The target was a DUF3291 domain-containing protein from Bacteroidota.

Target sequence: MPRLAQFNIIKLIDELDSPTIKEFKDFLAPVNLLAEDSPGFIWRLKDETGTDATAIETPYEDPLIFVNMSVWKDYASLADYTYQTVHSYFLKSRKKWASKMAGHTAVMWYIEEGHIPSLAEAKDKLDVLNSKGSGPEAFSMTDVYHVDGSKLKS

Starting nanobody, numbered sequentially along the chain: QVQLVESGGGLVQAGGSLRLSCAASGRTSSLSSMGWFRRAPGKEREFVATINRRLDFTFYTDSVKGRFTISRDHAKNTVSLQMNSLRPEDTAVYYCAASSRRGLFMLEEGYDYWGQGTRVTVSA

This is the structural model for those sequences.
């Protein structure tokens, strides 16, 4: 059964250790643990400490760009975590911590069961989404596709 | 079924403190999170704080951060809300809520069980 990968980036308005970013930083460990506890969770990107992904070398040159990636059973599982839990506060509060970026900042795509996506793969999918728009190969949270290629949500 | 009983409400002067408790009984092993909501006079019930019982991590509405602390006693199936630096705007009926769904929720729809509420009055 194919699985759903989700990758997102955020460009912070200040350094991770600054007072302005403190709420964002303090949220990372709790929301990551909440994801792991959520139905349908399979895997998430994390550094050697297992807490978050902020120490991971990314494919982006800007030191203020941070990445996150996770794998879920299906879109319903990811959406429940994303919109139904306290994670929704994190989404609604992004303007407090994030600079505006050109193009999409989040992408989803299907992977084979057991595959662990790389950051290079994820960046490629975000580039596809930015150049071609949502489709069966790569899609946004607002234009979701089924594994069979049909549209689930637009 | 789960029953929730709140206690610890009362009258307090602004700047004071109160500690609310919520005792859960019945089939409590199915509960994943517990939290507090409040209803001020003439207003809709609003989220205050919640705690995930497995992971012990918490979440608070913005207006109470730094003043209120939610905690639990796993052995006694109780959740407490320590309310410090109270303001007249904190005057409300406080409701304990519990969810059997895994997660941590800010909305009433995430909670399956509710207490009858305990009144907190903060005088100027």
């Amino acid at each position: 059964m194919p699985r759903l990968a989700q990758f997102n980036i955020i460009k912070l308005i200040d350094e991770l250790d600054s007072p302005t970013i403190k709420e964002f930083k303090d949220f990372l460990a709790p929301v990551n643990l909440l994801a792991e506890d959520s139905p349908g969770f399979i895997w998430r990107l994390k550094d050697e400490t297992g807490t978050d992904a902020t120490a991971i070398e990314t494919p982006y040159e800007d030191p203020l760009i941070f990445v996150n990636m996770s794998v879920w059973k299906d879109y319903a599982s990811l959406a429940d975590y994303t919109y139904q839990t306290v994670h929704s506060y994190f989404l609604k509060s992004r303007k407090k911590w994030a600079s505006k970026m050109a193009g999409h900042t989040a992408v989803m795509w299907y992977i084979e069961e057991g595959h662990i996506p790389s950051l290079a793969e994820a960046k490629d999918k975000l580039d596809v989404l930015n150049s071609k728009g949502s489709g069966p190969e790569a899609f946004s949270m607002t234009d979701v596709y089924h594994v069979d290629g049909s549209k689930l949500k637009s | 079924q789960v029953q929730l009983v709140e206690s610890g409400g009362g009258l307090v002067q602004a700047g004071g403190s109160l500690r609310l408790s919520c005792a859960a009984s019945g089939r409590t092993s199915s509960l994943s999170s517990m939290g507090w909501f409040r209803r001020a006079p003439g207003k809709e019930r609003e989220f205050v704080a919640t705690i995930n019982r497995r992971l012990d991590f918490t979440f608070y509405t913005d207006s109470v951060k730094g003043r209120f602390t939610i905690s639990r006693d796993h052995a006694k199936n109780t959740v407490s809300l320590q309310m410090n630096s109270l303001r007249p705007e904190d005057t409300a009926v406080y409701y304990c809520a519990a969810s059997s769904r895994r997660g941590l929720f800010m909305l009433e729809e995430g909670y399956d069980y509710w207490g009858q509420g305990t009144r907190v009055t903060v005088s100027a």

All structures and binding effects described here were predicted by computation, and none was measured.

The first step was p.Arg54Tyr, in the binder's CDR2, where the arginine formed a salt bridge with the target's Asp37. Predicted affinity was lower, so the starting design remained the reference, the best design so far, on which the next mutation was made. The tyrosine could not be placed reliably, but a neutral ring cannot form a salt bridge, and losing that attraction was the likely cost.

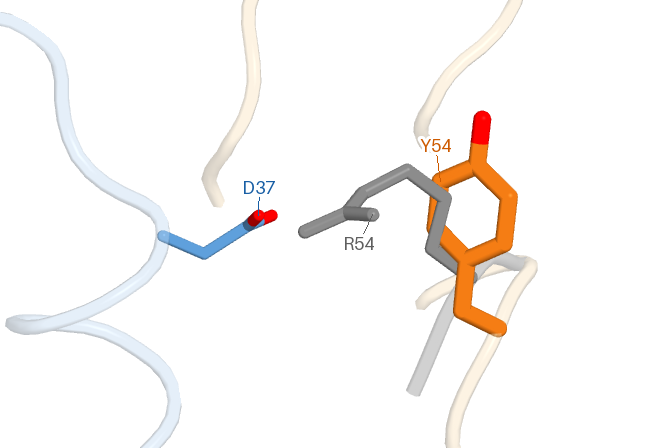
Close-up of p.Arg54Tyr, with the old side chain in gray, the new one in orange and the target's Asp37 in blue. The close-ups each come from a single predicted structure, whose polar contacts are dashed; the description keeps to bonds found in a majority of the models.

In CDR3, p.Leu104Phe changed a residue that lay against the target's Leu34 and Val86 and shared a backbone-to-backbone hydrogen bond with Val86. The variant was predicted to bind more weakly and was dropped. Its binding geometry was uncertain. Phenylalanine kept the hydrophobic character, so its larger, flatter shape may have been the problem.

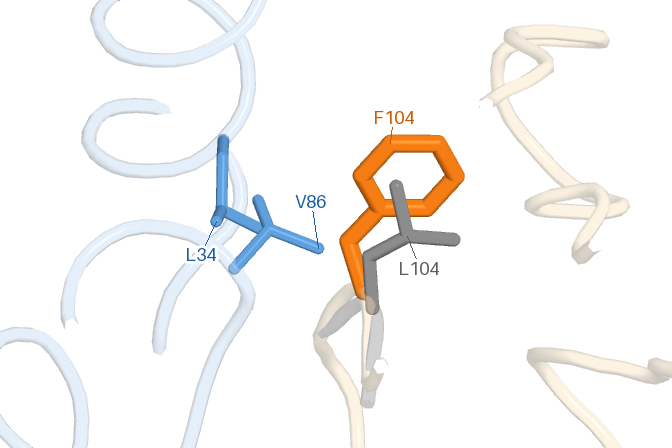
The mutation p.Leu104Phe beside the target's Leu34 and Val86.

Next, p.Phe59Val replaced a CDR2 ring that touched the target's Phe27, Val86 and Tyr89. The predicted effect was negative, and Phe59 stayed. No dependable contacts emerged for the valine, which was probably too short to cover this largely aromatic patch.

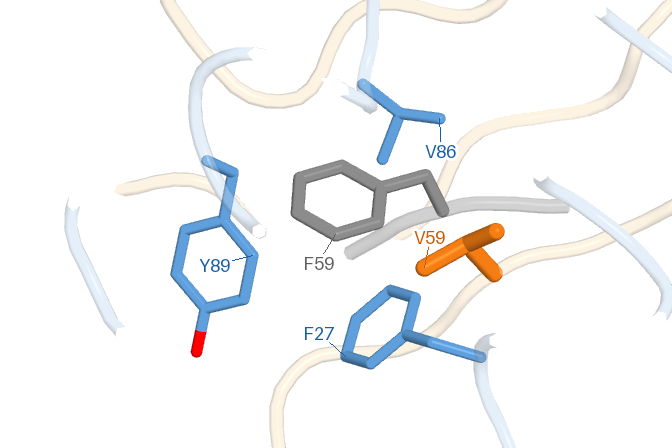
The site of p.Phe59Val, with target residues Phe27, Val86 and Tyr89.

The mutation p.Phe57Tyr added a hydroxyl to the CDR2 ring resting on the target's Pro30 and Leu34. This design was predicted to bind far worse and was set aside. The model did not settle on a bound arrangement. A hydroxyl is costly to bury without a hydrogen-bonding partner, and it may also have lengthened a side chain already bulky for this nonpolar stretch of helix.

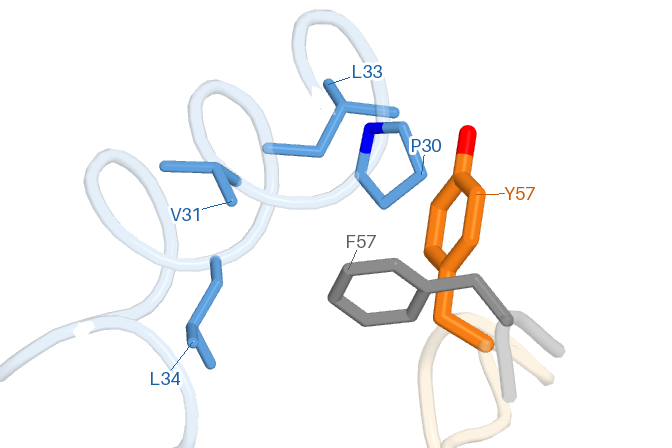
Target residues Pro30, Val31, Leu33 and Leu34 around p.Phe57Tyr.

With p.Leu104Ile, the leucine against the target's Leu34 and Val86 was exchanged for its isomer. By the model, the variant was less likely to bind, and the reference was unchanged. The new contacts were unclear. Isoleucine matches leucine in size but branches closer to the backbone, which suggested that shape mattered here as well as hydrophobicity.

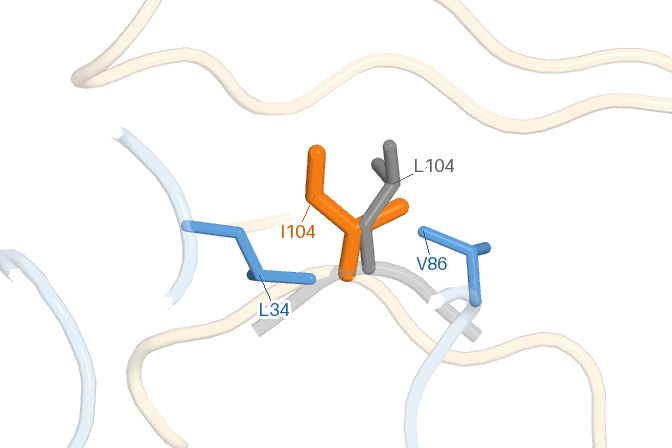
A view of p.Leu104Ile with the target's Leu34 and Val86.

The following step, p.Arg102Leu, altered a CDR3 arginine that formed its own salt bridge with the target's Asp37. Predicted affinity fell, so the arginine was retained. Although the leucine's position was uncertain, a hydrocarbon side chain offers a carboxylate no favorable polar interaction, and the missing charge plausibly accounted for the result.

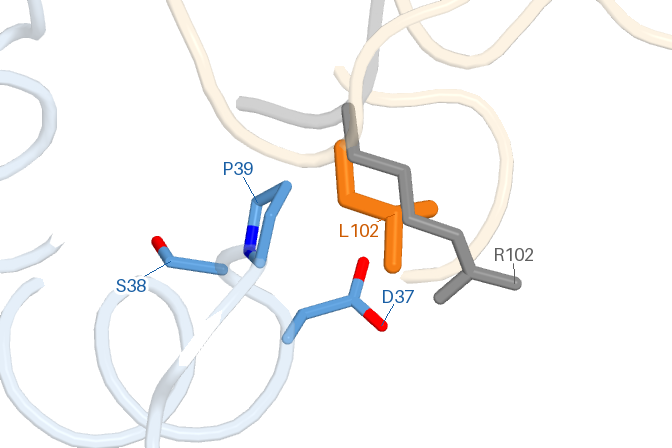
The mutation p.Arg102Leu near the target's Asp37, Ser38 and Pro39.

Then p.Leu104Tyr put a ring with a polar tip where leucine met the target's Leu34 and Val86. The variant was predicted to bind worse and was not kept. There was no trustworthy structure to inspect. As with phenylalanine, a rigid ring may have fitted poorly against these aliphatic side chains.

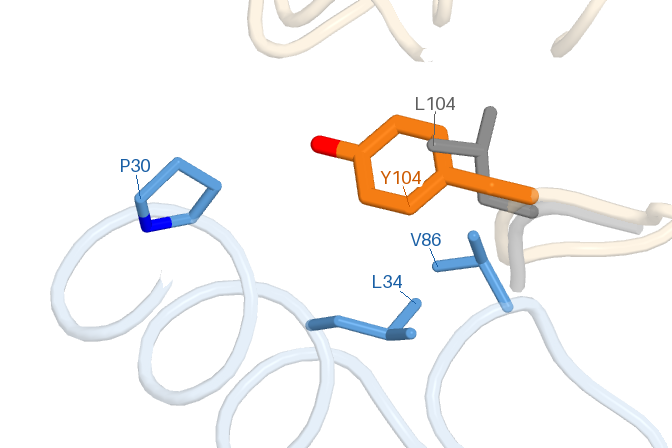
Close-up of p.Leu104Tyr with target residues Pro30, Leu34 and Val86.

One position along CDR3, p.Phe105Leu replaced the ring lying against the target's Gln84 and Thr85. Predicted affinity was much lower, and Phe105 stayed. The leucine could not be located with confidence. Even polar residues offer surface for packing, and a broad ring may have covered it in a way that leucine could not.

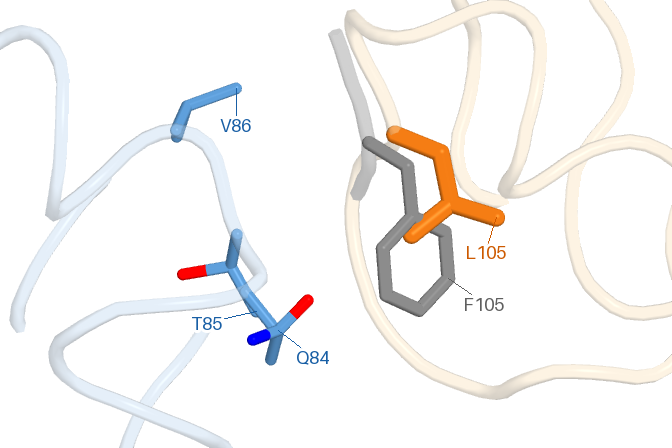
The target's Gln84, Thr85 and Val86 beside p.Phe105Leu.

The mutation p.Phe59Leu returned to the ring that contacted the target's Phe27, Val86 and Tyr89. The model predicted weaker binding, leaving the reference as it was. It gave no firm picture of the contacts. Leucine reaches farther than valine, yet neither matched phenylalanine, pointing to a role for the ring's area or aromatic character.

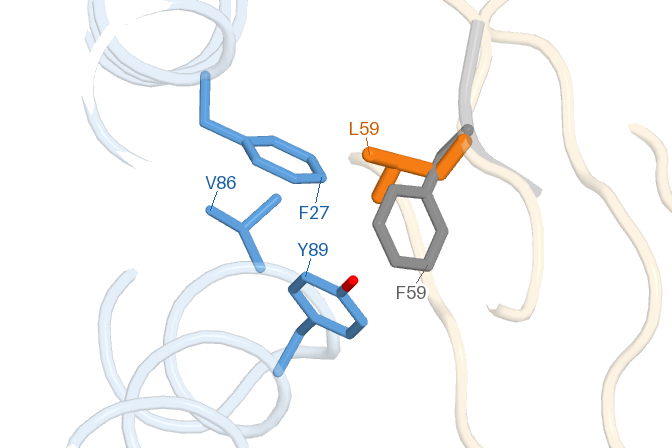
A view of p.Phe59Leu among the target's Phe27, Val86 and Tyr89.

At the same position, p.Phe59Tyr added a hydroxyl to the ring facing the target's Phe27, Val86 and Tyr89. The predicted effect was strongly negative, and the mutation was discarded. Without a reliable pose, the explanation remained a guess: the tip of the ring may have had neither room nor a polar partner for the extra oxygen.

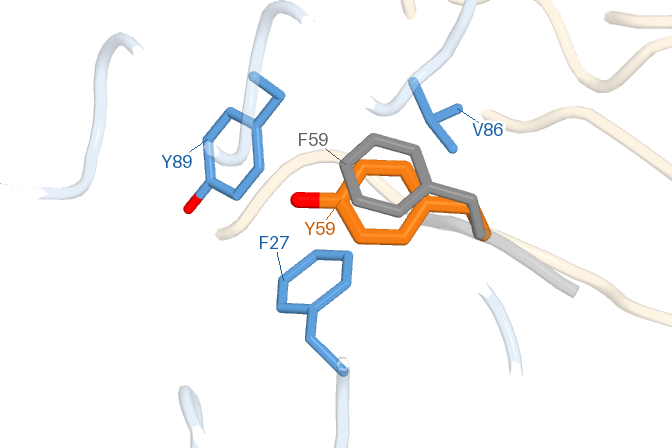
The site of p.Phe59Tyr, with the target's Phe27, Val86 and Tyr89.

In CDR3, p.Gly103Ala added a methyl group to a residue that only grazed the target's Leu34, Asp37 and Thr85. The design was less likely to bind, by the model, so glycine remained. Its contacts could not be assigned. Glycine permits backbone angles that alanine disfavors, so the mutation might have strained the loop or simply crowded it.

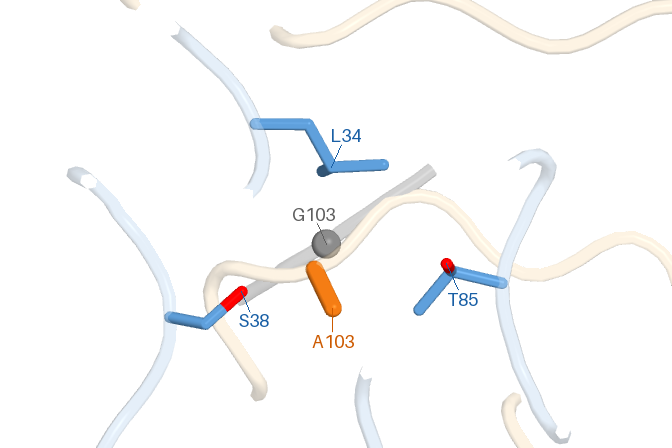
The mutation p.Gly103Ala with target residues Leu34, Ser38 and Thr85.

Next came p.Phe57Ile, which put a branched aliphatic side chain in place of the ring on the target's Pro30 and Leu34. The variant was predicted to bind far more tightly and became the reference. Ile57 still touched Pro30, but met the target's Leu33 instead of Leu34. Taken with the tyrosine result, this suggested that a compact nonpolar group suited the helix surface better than a ring. The gain came even though the binder's Arg102 lost its salt bridge to the target's Asp37.

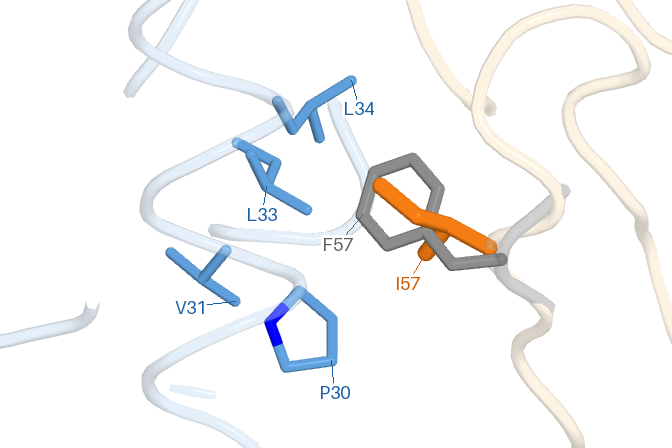
Target residues Pro30, Val31, Leu33 and Leu34 around p.Phe57Ile.

On that background, p.Phe59Met substituted a flexible chain for the ring touching the target's Phe27, Val86 and Tyr89. Predicted affinity was far lower, and the mutation was rejected. Of those partners, Met59 kept only Phe27. The binder's Leu104 also stopped packing against the target's Val86, while its Met106 gained contact with the target's Tyr89. Phenylalanine probably both spanned the patch and supported the packing beside it.

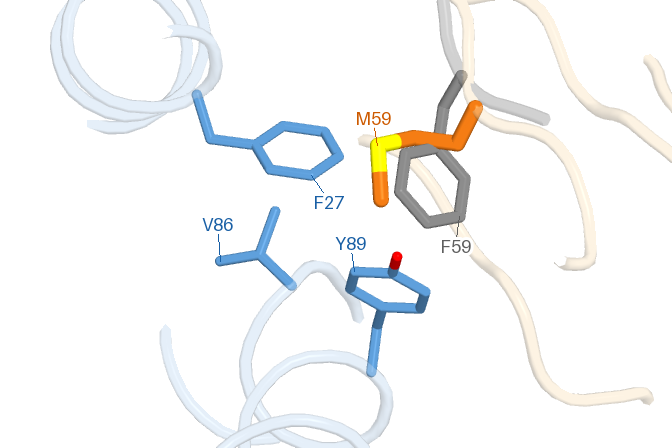
Close-up of p.Phe59Met with the target's Phe27, Val86 and Tyr89.

The mutation p.Asn52Tyr enlarged a CDR2 residue that had no consistent contact with the target. The predicted effect was positive, and this design, carrying Tyr52 and Ile57, became the reference. Tyr52 lay against the target's Leu34 and Asp37 and formed a hydrogen bond with Asp37. Elsewhere, the binder's Arg102 regained its salt bridge to that aspartate, and its Met106 touched the target's Tyr89. Tyrosine seemed to suit this boundary between nonpolar and charged surface, offering reach, a ring for packing and a hydrogen-bond donor.

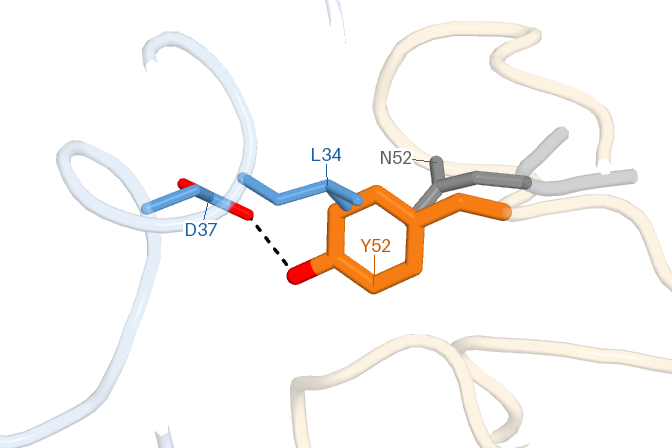
A view of p.Asn52Tyr with the target's Leu34 and Asp37.

With p.Leu104Val, a shorter side chain replaced the leucine that contacted the target's Leu34 and Val86. The variant was predicted to bind much more weakly and was dropped. Val104 kept both partners and the backbone hydrogen bond to Val86, so its own contacts did not explain the size of the loss. However, the binder's Phe59 no longer rested on the target's Tyr89. Valine, branched near the backbone like isoleucine, may have packed less snugly and shifted the neighboring interface.

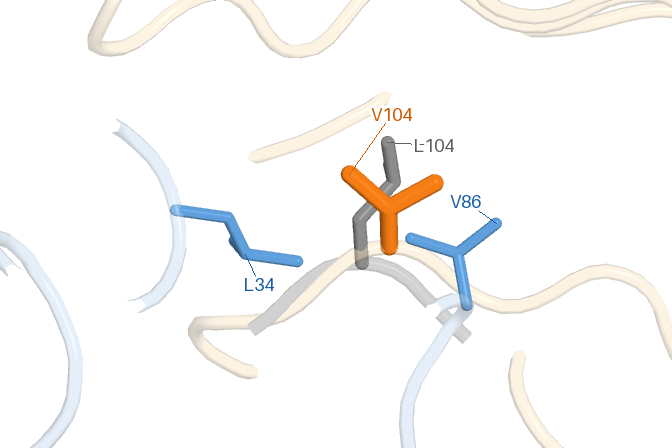
The target's Leu34 and Val86 beside p.Leu104Val.

Farther along CDR3, p.Gly110Lys placed a long, positively charged side chain where glycine had made no lasting target contact. Predicted affinity was higher, and Lys110 joined Tyr52 and Ile57 in the reference. The lysine lay against the target's Gln84, so the benefit probably came from extending the contact surface. Attraction to the target's nearby Asp80 was conceivable, but no salt bridge appeared.

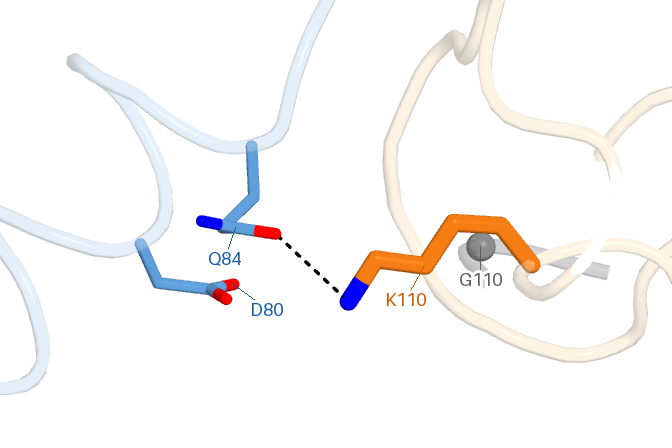
The mutation p.Gly110Lys near the target's Asp80 and Gln84.

Then p.Lys110Pro exchanged that lysine, which touched the target's Gln84, for a small, rigid residue. The design was predicted to bind far worse, so Lys110 was kept. Pro110 made no stable contact with the target, and the binder's framework residue Asp62 lost its hydrogen bond to the target's Tyr89. Proline presumably lacked the necessary reach, and its constrained backbone may also have changed how the nanobody sat.

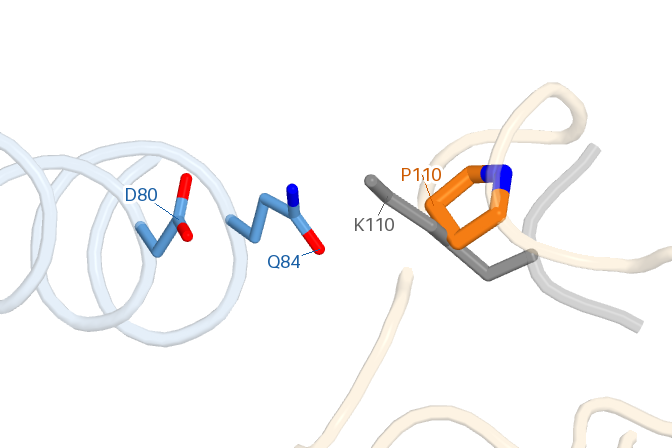
The site of p.Lys110Pro, with target residues Asp80 and Gln84.

The best design overall combined p.Asn52Tyr, p.Phe57Ile and p.Gly110Lys. It was predicted to bind far better than the starting nanobody, and its interface was modelled with confidence.

Final sequence: QVQLVESGGGLVQAGGSLRLSCAASGRTSSLSSMGWFRRAPGKEREFVATIYRRLDITFYTDSVKGRFTISRDHAKNTVSLQMNSLRPEDTAVYYCAASSRRGLFMLEEKYDYWGQGTRVTVSA

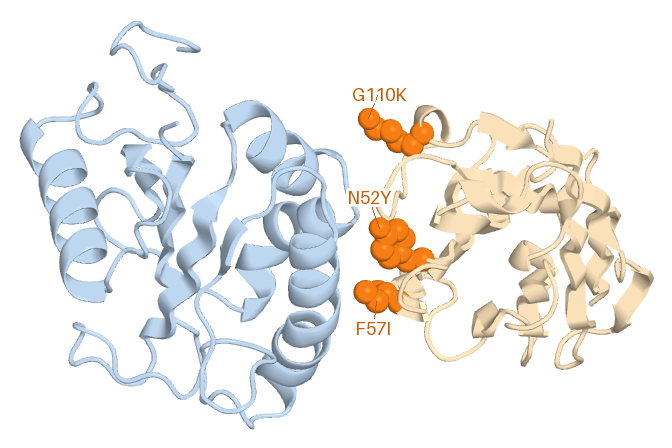
The whole final complex, with the target in pale blue, the binder in pale orange and the side chains that differ from the start as orange spheres.

Taken together, the predictions favored closely fitted nonpolar side chains against a largely helical site. These were the binder's compact Ile57 on the target's Pro30 and Leu33, its Phe59 across the target's Phe27, Val86 and Tyr89, and its Phe105 over the target's Gln84 and Thr85. At binder position 104 they favored leucine, seated against the target's Leu34 and Val86 with a backbone hydrogen bond to the latter.

Around the target's Asp37, the predictions favored positive charge and hydrogen-bond donors, supplied by the binder's Arg54, Arg102 and Tyr52. At binder position 110 they favored lysine, long enough to reach the target's Gln84. The binder's Leu55 also touched the target's Leu33 and Asp37, while framework residues Asp62 and Lys65 hydrogen-bonded to the target's Tyr89. The target's Glu23 formed a salt bridge with that lysine but lay close to the like charge of the binder's Asp62. Binder positions 55, 62 and 65 were never varied, so their preferences remained unknown.

The changes to avoid, by the model, were replacing the binder's Arg54 or Arg102 with a neutral residue, adding a hydroxyl at 57 or 59, giving up the ring at 59 or 105, altering the size or branching of Leu104, enlarging Gly103 and putting proline at 110. Across the nonpolar contacts, predicted affinity appeared to depend on precise shape, since even conservative substitutions could move it a long way.